User: The target is a nuclear transport factor 2 family protein from Rothia.

Target sequence: MTPDQKLATRFEELIGYIGENNQHLIIEFLTGDFQLTLPNGAVKTAQEWIDDLDEDLFDLDEATLEDIATTAAEETGSATAQVQLVGTAYEQDVTGPHRFEATFTWTFSDWFIKSLKIIRV

Starting nanobody, numbered sequentially along the chain: EVQLVESGGGLVQPGRSLTLSCAASGFPRIVDDMGWYRQAPGKQRELVAAIVFYSITYADSVKGRFTISRDNAKNSIYLQMNSLRPEDTALYYCAAVDSTPDDDKLYWGQGTQVTVSS

Folding the sequences together gives this model.
Amino acid sequence: MTPDQKLATRFEELIGYIGENNQHLIIEFLTGDFQLTLPNGAVKTAQEWIDDLDEDLFDLDEATLEDIATTAAEETGSATAQVQLVGTAYEQDVTGPHRFEATFTWTFSDWFIKSLKIIRV
Amino acid sequence: EVQLVESGGGLVQPGRSLTLSCAASGFPRIVDDMGWYRQAPGKQRELVAAIVFYSITYADSVKGRFTISRDNAKNSIYLQMNSLRPEDTALYYCAAVDSTPDDDKLYWGQGTQVTVSS
Repeated sequence: MTPDQKLATRFEELIGYIGENNQHLIIEFLTGDFQLTLPNGAVKTAQEWIDDLDEDLFDLDEATLEDIATTAAEETGSATAQVQLVGTAYEQDVTGPHRFEATFTWTFSDWFIKSLKIIRV
Repeated sequence: EVQLVESGGGLVQPGRSLTLSCAASGFPRIVDDMGWYRQAPGKQRELVAAIVFYSITYADSVKGRFTISRDNAKNSIYLQMNSLRPEDTALYYCAAVDSTPDDDKLYWGQGTQVTVSS
């Protein structure tokens, strides 16, 4: 599996776990300085997002991957995906098409996500 | 000044155990992303085990024998090495990532020697 193919696989897996609202598996992808940017521009740290998932404040029923593109460099990677969401985040209905934009780092011999931006399209 | 200080290395017989320690100091906050690498003579440095936020990873060659753990109060990680083999002989390095919004910086300790020999 090429580095770029491994990055795509990790991102696809993460999107799947986000759609299942599975904080236990989502947490396995995060760096300690990870940041989530929400459609309204609000930023959440790794710990804040995991706590919010545990409290059902970020609560998706479904995330359907429709397109994915990745670029892997030596120690960094970037990824975008078109994702159809069903659910609620922070009391807002986020059902509909979104674009996920992510950056990853290759550290300790695996890809970990450093940022995820969720953009309503 | 940022420092990583390893300890606990030594000479042991095959089948015995050692515990390595790595204390991080001088970081502006508790370090979430730390790991152990090793380098044997004539070989490339290789990952042994790491903790990234809550994720734990082991090299295949040590899985089931080595256990990494973290003590956030001491900003330290540990490597419990059981059932040591001659092929585990190496200089063991602690590594830590100090991540900022602008840059990730990987820091290395000086290493602690582990020698497994009859």

Model: All structures and effects on binding here are a prediction model's presumably reasonable guesses, not measurements.

User: What happens when the binder's methionine 34 goes to alanine?

Model: The calculation favors this edit, and the variant becomes the running best. Position 34, in CDR1, only grazes the target's Phe108 with either side chain, but the binder's Leu106 now rests against that ring. The smaller residue may help indirectly, by letting CDR3 settle around Phe108.

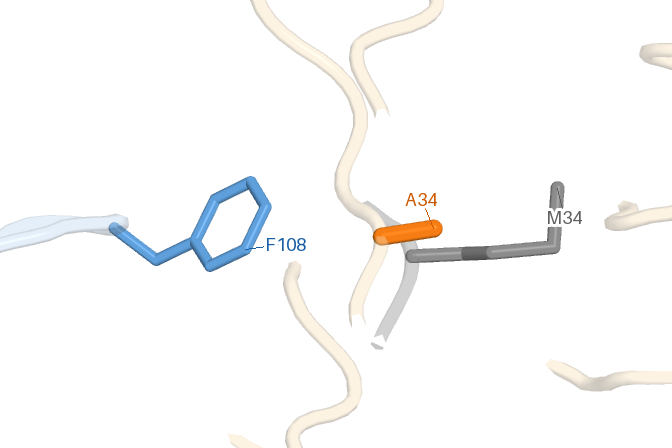
Methionine 34 to alanine near target Phe108, with the old side chain gray, the new one orange and the target blue. Throughout, dashed lines are the polar contacts of just the one model drawn; the text follows the consensus of the predictions, so the two can differ.

User: What about aspartate 33 to glycine together with alanine 34 to tyrosine?

Model: By the model, this variant is far less likely to bind. The binder's Asp33 had hydrogen-bonded to the backbone of target Gly32, and now no reliable complex is predicted. Glycine has no side chain to make that bond, and tyrosine may crowd CDR1, but this step cannot separate the two effects.

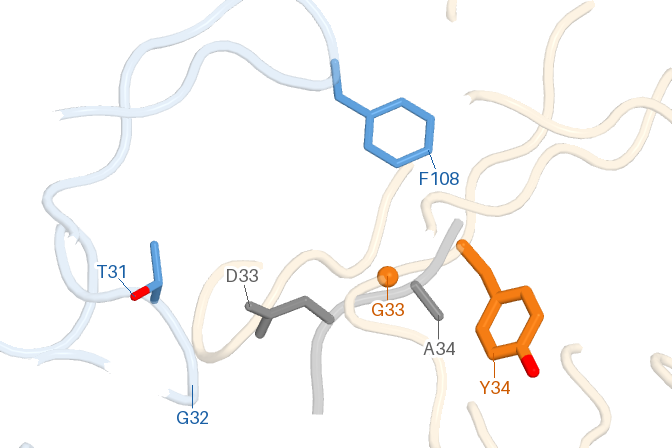
Aspartate 33 to glycine and alanine 34 to tyrosine, with target Thr31, Gly32 and Phe108.

User: And alanine 50 to tyrosine?

Model: It is strongly disfavored by the calculation. Ala50, in CDR2, sets its methyl group against target Phe108, and with tyrosine the model cannot place the binder with confidence. The added ring probably takes up space that Phe108 needs.

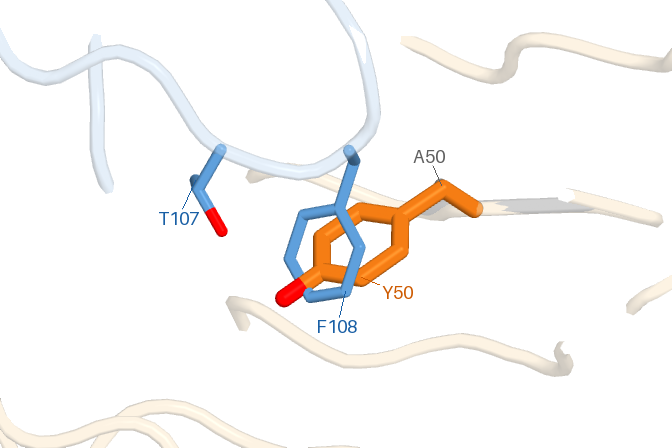
Alanine 50 to tyrosine, with target Thr107 and Phe108.

User: How does glycine 35 to glutamate fare?

Model: It is predicted to destabilize the complex greatly. Gly35, in CDR1, lies just within reach of target Phe108, and the variant has no trustworthy binding geometry. Glutamate plausibly forces both bulk and charge into a tight, nonpolar spot.

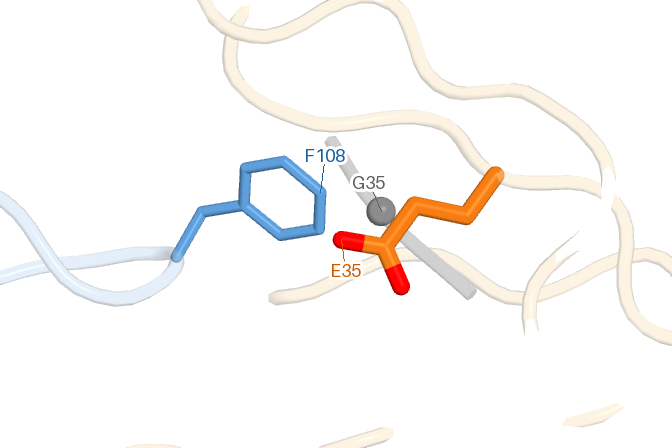
Glycine 35 to glutamate beside target Phe108.

User: What does valine 52 to phenylalanine do?

Model: A large reduction in affinity is expected. Val52, in CDR2, nestles among the target's Thr31, Phe108 and Phe112, whereas the variant's placement is uncertain. Both side chains are hydrophobic, so the likely trouble is fitting a ring into a space suited to valine.

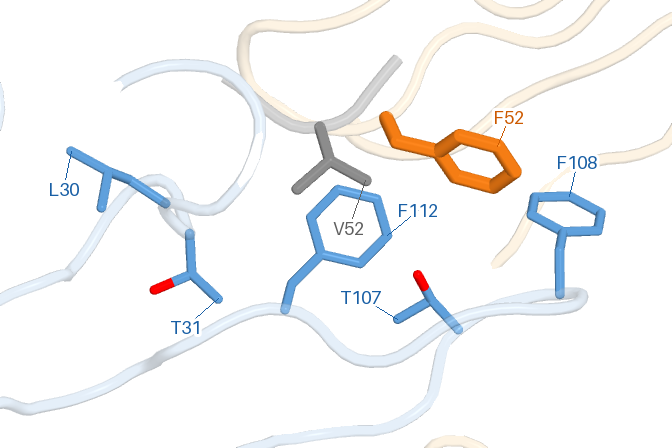
Valine 52 to phenylalanine, with target Thr31, Phe108 and Phe112 among the residues drawn.

User: Suppose the edits are arginine 29 to phenylalanine and alanine 34 to arginine.

Model: The calculation heavily disfavors the pair. In CDR1, Arg29 had brushed target Asp33, while Phe29 finds no lasting contact. Arg34 still only grazes target Phe108. The backbone of binder Thr100 gains a hydrogen bond to target Lys114, but binder Leu106 comes off Phe108. That suggests a long residue at 34 disturbs CDR3, though either edit could contribute.

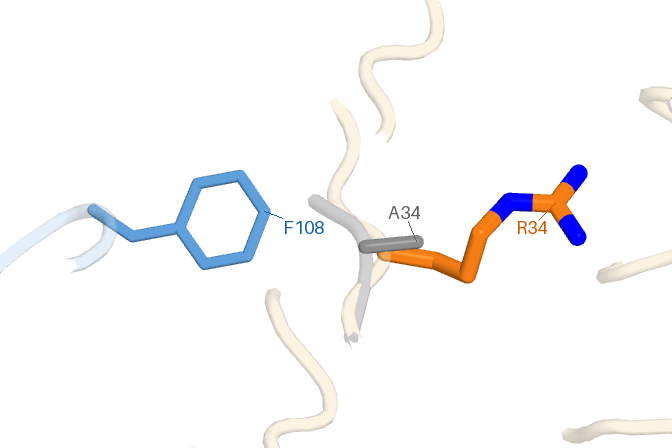
Alanine 34 to arginine near target Phe108.

User: What about alanine 34 to leucine by itself?

Model: This is expected to reduce affinity, so Ala34 stays. Like alanine, leucine hardly reaches target Phe108, but its neighbors change. Binder Asp33 moves from the like-charged target Asp33 to target Thr107, losing its hydrogen bond to target Gly32. The backbone of binder Thr100 bonds to target Lys114, and binder Leu106 again leaves Phe108. Bulk at 34 appears to cost more than the new contacts return.

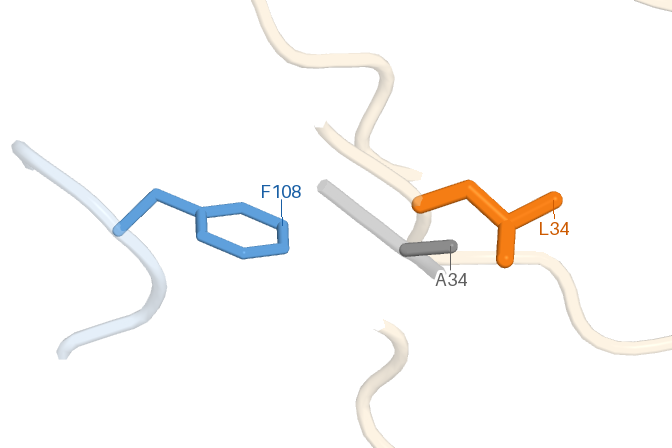
Alanine 34 to leucine near target Phe108.

User: And alanine 50 to valine with aspartate 103 to asparagine?

Model: Together they make binding less likely, by the model. Val50 lies against target Phe108 as alanine did. In CDR3, Asn103 just reaches target Lys114, where Asp103 had no consistent partner. The contacts do not explain the decline, although valine may be too snug a fit.

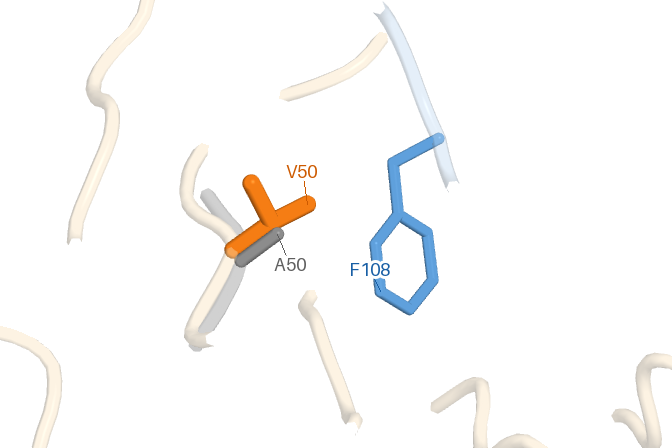
Alanine 50 to valine beside target Phe108.

User: What comes of phenylalanine 53 to glutamine?

Model: The prediction is a much less stable complex. Phe53, in CDR2, spreads across the target's Ile27, Leu30, Thr31, Gly32 and Ala46, and with glutamine no convincing arrangement emerges. A flexible polar side chain presumably cannot cover this largely nonpolar patch as a flat ring does.

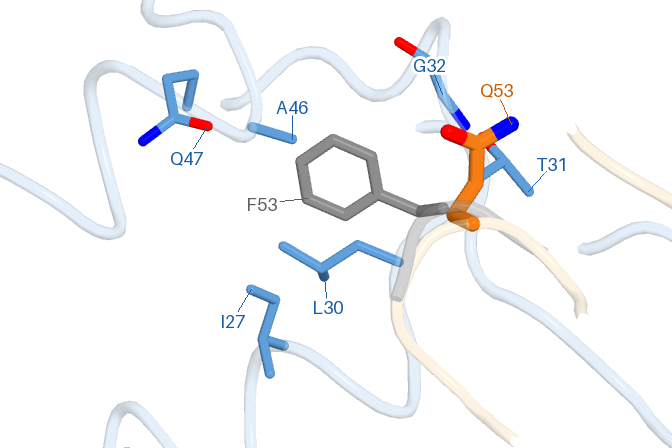
Phenylalanine 53 to glutamine, with target Ile27, Leu30, Thr31, Gly32, Ala46 and Gln47.

User: How about threonine 100 to arginine plus proline 101 to aspartate?

Model: These CDR3 edits are disfavored by the calculation. Thr100 had lightly touched the target's Asp33 and Lys114. Arg100 holds no steady contact, nor does position 101 before or after, while binder Asp104 gains one with target Thr105. These small shifts offer no clear cause, though losing proline might loosen the loop.

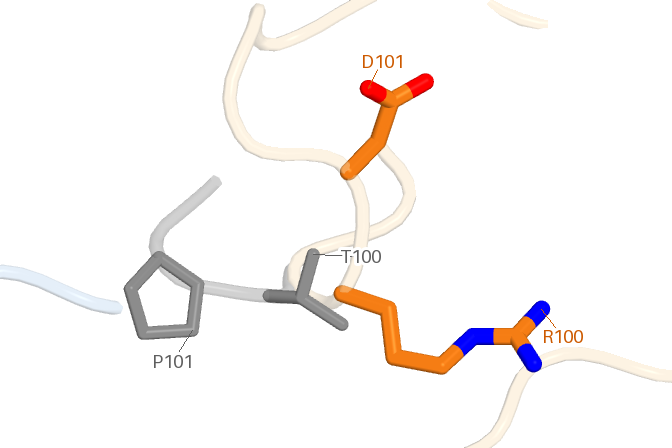
Threonine 100 to arginine and proline 101 to aspartate, with no target residue near enough to draw.

User: What if glycine 35 goes to isoleucine?

Model: Binding becomes far less likely, by the model. Glycine's light touch on target Phe108 gives way to a complex too uncertain to interpret. Isoleucine is uncharged yet fares like glutamate, which points to size as the problem.

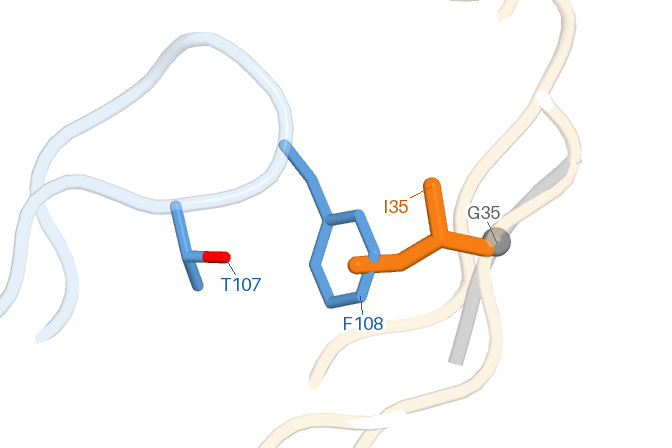
Glycine 35 to isoleucine, with target Thr107 and Phe108.

User: And alanine 50 to tryptophan with phenylalanine 53 to valine?

Model: The combination is expected to reduce affinity sharply. Ala50 had met target Phe108, and Phe53 the patch around target Ile27 and Leu30, but the model now settles on no dependable placement. Tryptophan may overfill one site while valine underfills the other, and neither can be singled out.

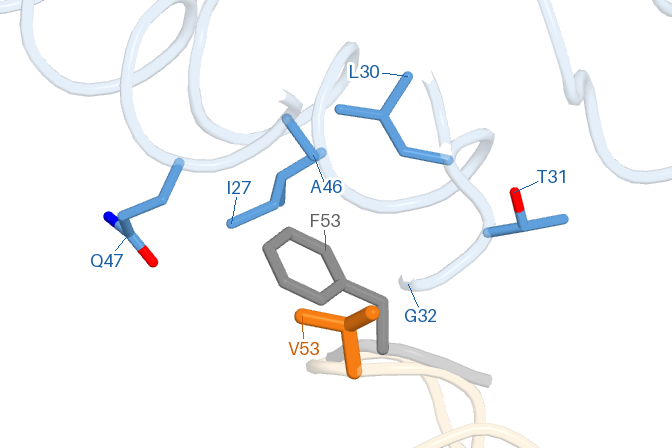
Phenylalanine 53 to valine, with target Ile27, Leu30, Thr31, Gly32, Ala46 and Gln47.

User: What is the effect of valine 97 to glutamate?

Model: It is predicted to destabilize the complex. Val97, in CDR3, sits against target Phe108, whereas Glu97 touches and hydrogen-bonds to target Thr107. Binder Arg29 also gains a bond to the backbone of target Gly32 and contact with target Asp33. The added polar contacts apparently do not make up for lost hydrophobic cover on Phe108.

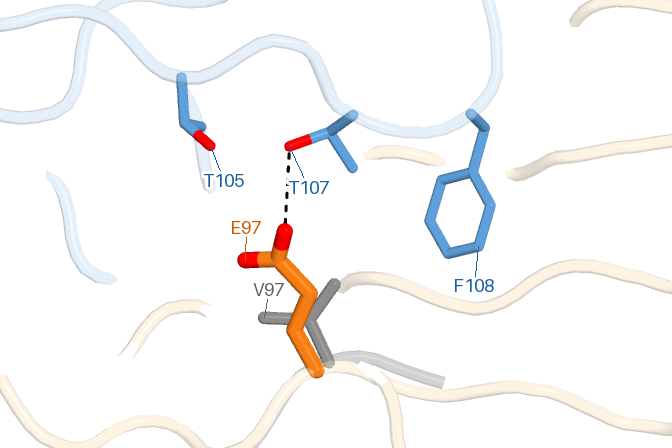
Valine 97 to glutamate, with target Thr105, Thr107 and Phe108.

User: How does valine 52 to asparagine compare with the running best?

Model: The calculation disfavors it by a wide margin. Valine's contacts with target Thr31, Phe108 and Phe112 give way to an unreliable placement. Asparagine is close to valine in size but polar, so together with the phenylalanine result, this suggests the site needs something both compact and nonpolar.

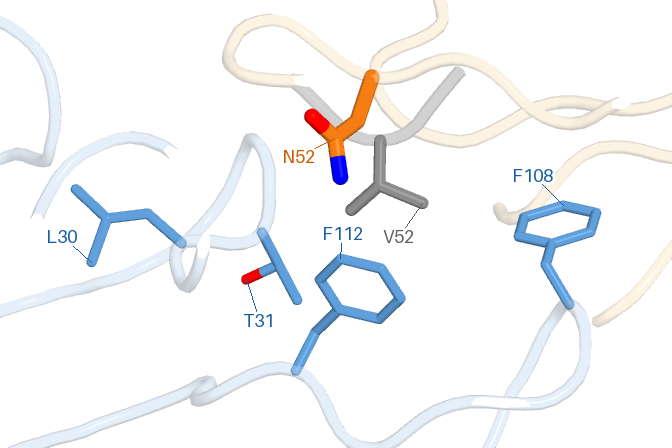
Valine 52 to asparagine, with target Leu30, Thr31, Phe108 and Phe112.

User: What about serine 55 to lysine?

Model: This edit is expected to enhance affinity, and it joins Ala34 in the running best. Ser55, in CDR2, had hydrogen-bonded to target Glu28 and rested against it and target Phe112. Lysine gives up the hydrogen bond, keeps both packing contacts and forms a salt bridge with target Asp110. Binder Phe53 also picks up target Gln47. A long, positive side chain seems to suit these acidic neighbors enough to offset the nearby positive charge of target Arg10.

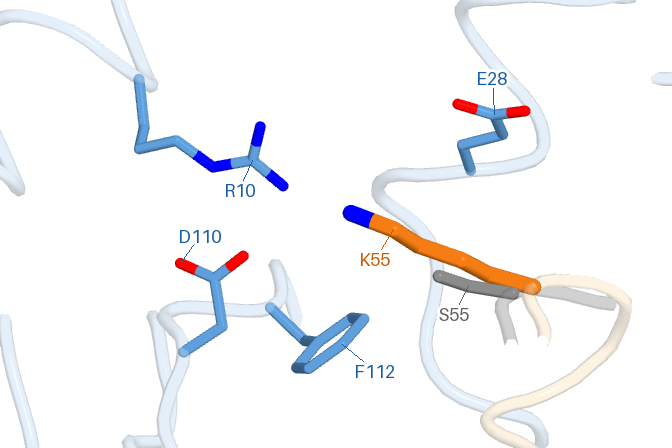
Serine 55 to lysine, with target Arg10, Glu28, Asp110 and Phe112.

User: And aspartate 32 to glutamine with tyrosine 54 to arginine?

Model: The pair is predicted to stabilize the complex, and both edits enter the running best. In CDR1, Gln32 keeps aspartate's contact with target Gly32 and adds a hydrogen bond to its backbone. In CDR2, Arg54 retains tyrosine's contact with target Ile27 and hydrogen bond to target Gln47, though it no longer packs against Gln47. The new bond may help, as may the shift toward positive charge facing an acidic target, but neither edit is tested alone.

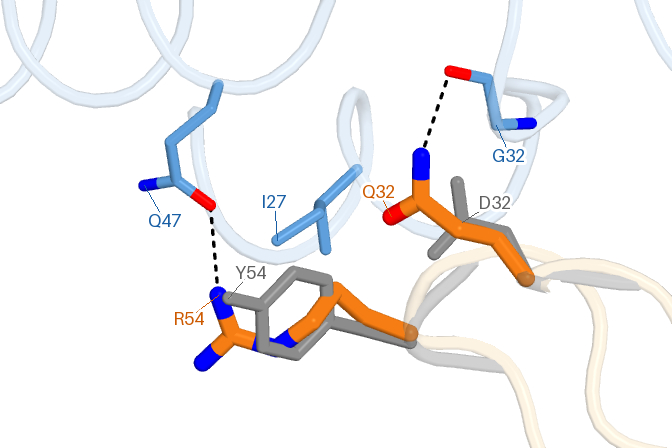
Aspartate 32 to glutamine and tyrosine 54 to arginine, with target Ile27, Gly32 and Gln47.

User: What does glycine 35 to arginine do?

Model: It makes the nanobody much less likely to bind, by the model. Where glycine skimmed target Phe108, arginine leaves no credible docking. Negative, nonpolar and positive replacements all fare badly, so there is probably little room here for any side chain.

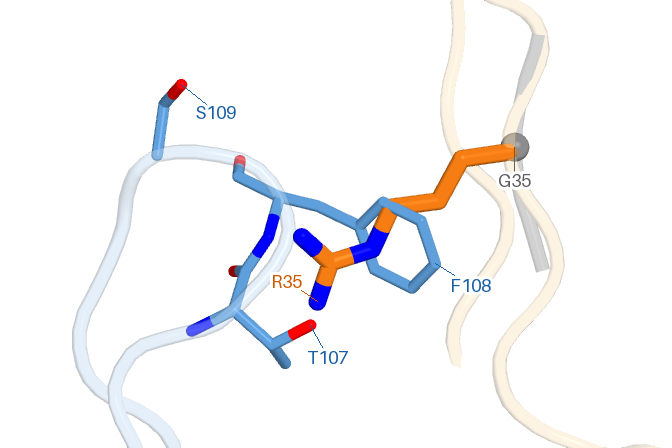
Glycine 35 to arginine, with target Thr107, Phe108 and Ser109.

User: And arginine 29 to lysine?

Model: Predicted affinity is essentially unchanged, and the running best keeps Arg29. Arginine only brushes target Asp33, and lysine has no persistent contact. Exchanging one positive residue for another at the edge of the interface seems to matter little.

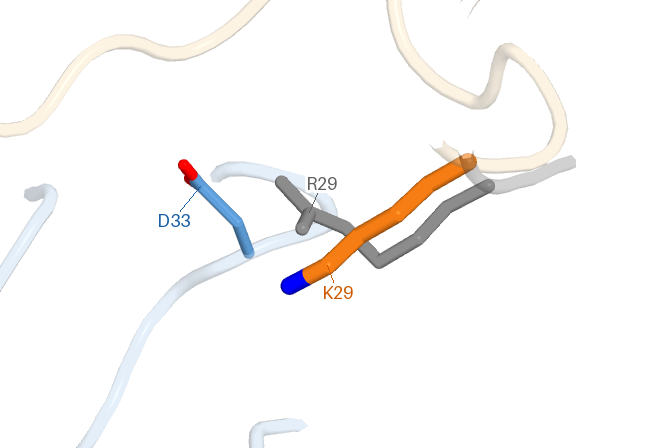
Arginine 29 to lysine near target Asp33.

User: Which design ranks highest overall?

Model: The one carrying aspartate 32 to glutamine, methionine 34 to alanine, tyrosine 54 to arginine and serine 55 to lysine. The calculation strongly favors it over the start, and its interface is predicted with confidence.

Its sequence: EVQLVESGGGLVQPGRSLTLSCAASGFPRIVQDAGWYRQAPGKQRELVAAIVFRKITYADSVKGRFTISRDNAKNSIYLQMNSLRPEDTALYYCAAVDSTPDDDKLYWGQGTQVTVSS

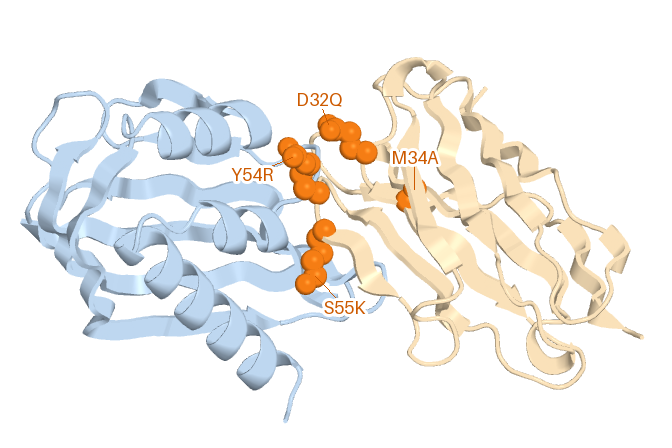
The whole final complex, with the target pale blue, the binder pale orange and side chains that differ from the start as orange spheres.

User: What does this target want from a binder?

Model: The predictions favor a close-fitting hydrophobic pocket for target Phe108, lined by the binder's framework residues Tyr37 and Leu47 along with Ala50, Val52, Val97 and Leu106. Small residues seem to preserve that fit: alanine at 34 and 50, and glycine at 35. Beside the pocket, they favor binder Phe53 lying across the patch around target Ile27, Leu30 and Ala46.

Around this core, the model prefers polar and positive side chains. Binder Gln32 and Asp33 hydrogen-bond to the backbone of target Gly32, Arg54 to target Gln47, and Ser99 to target Asp33, while binder Asp104 forms a salt bridge with target Lys114. Binder Lys55 lies along target Glu28 and Phe112. Its salt bridge to target Asp110 does not appear in the final complex, so that pairing is less certain.

The predictions argue against enlarging binder positions 34, 35 or 50, placing a ring at 52, or putting polar residues at 52, 53 or 97, even when, as at 97, the exchange brings new hydrogen bonds.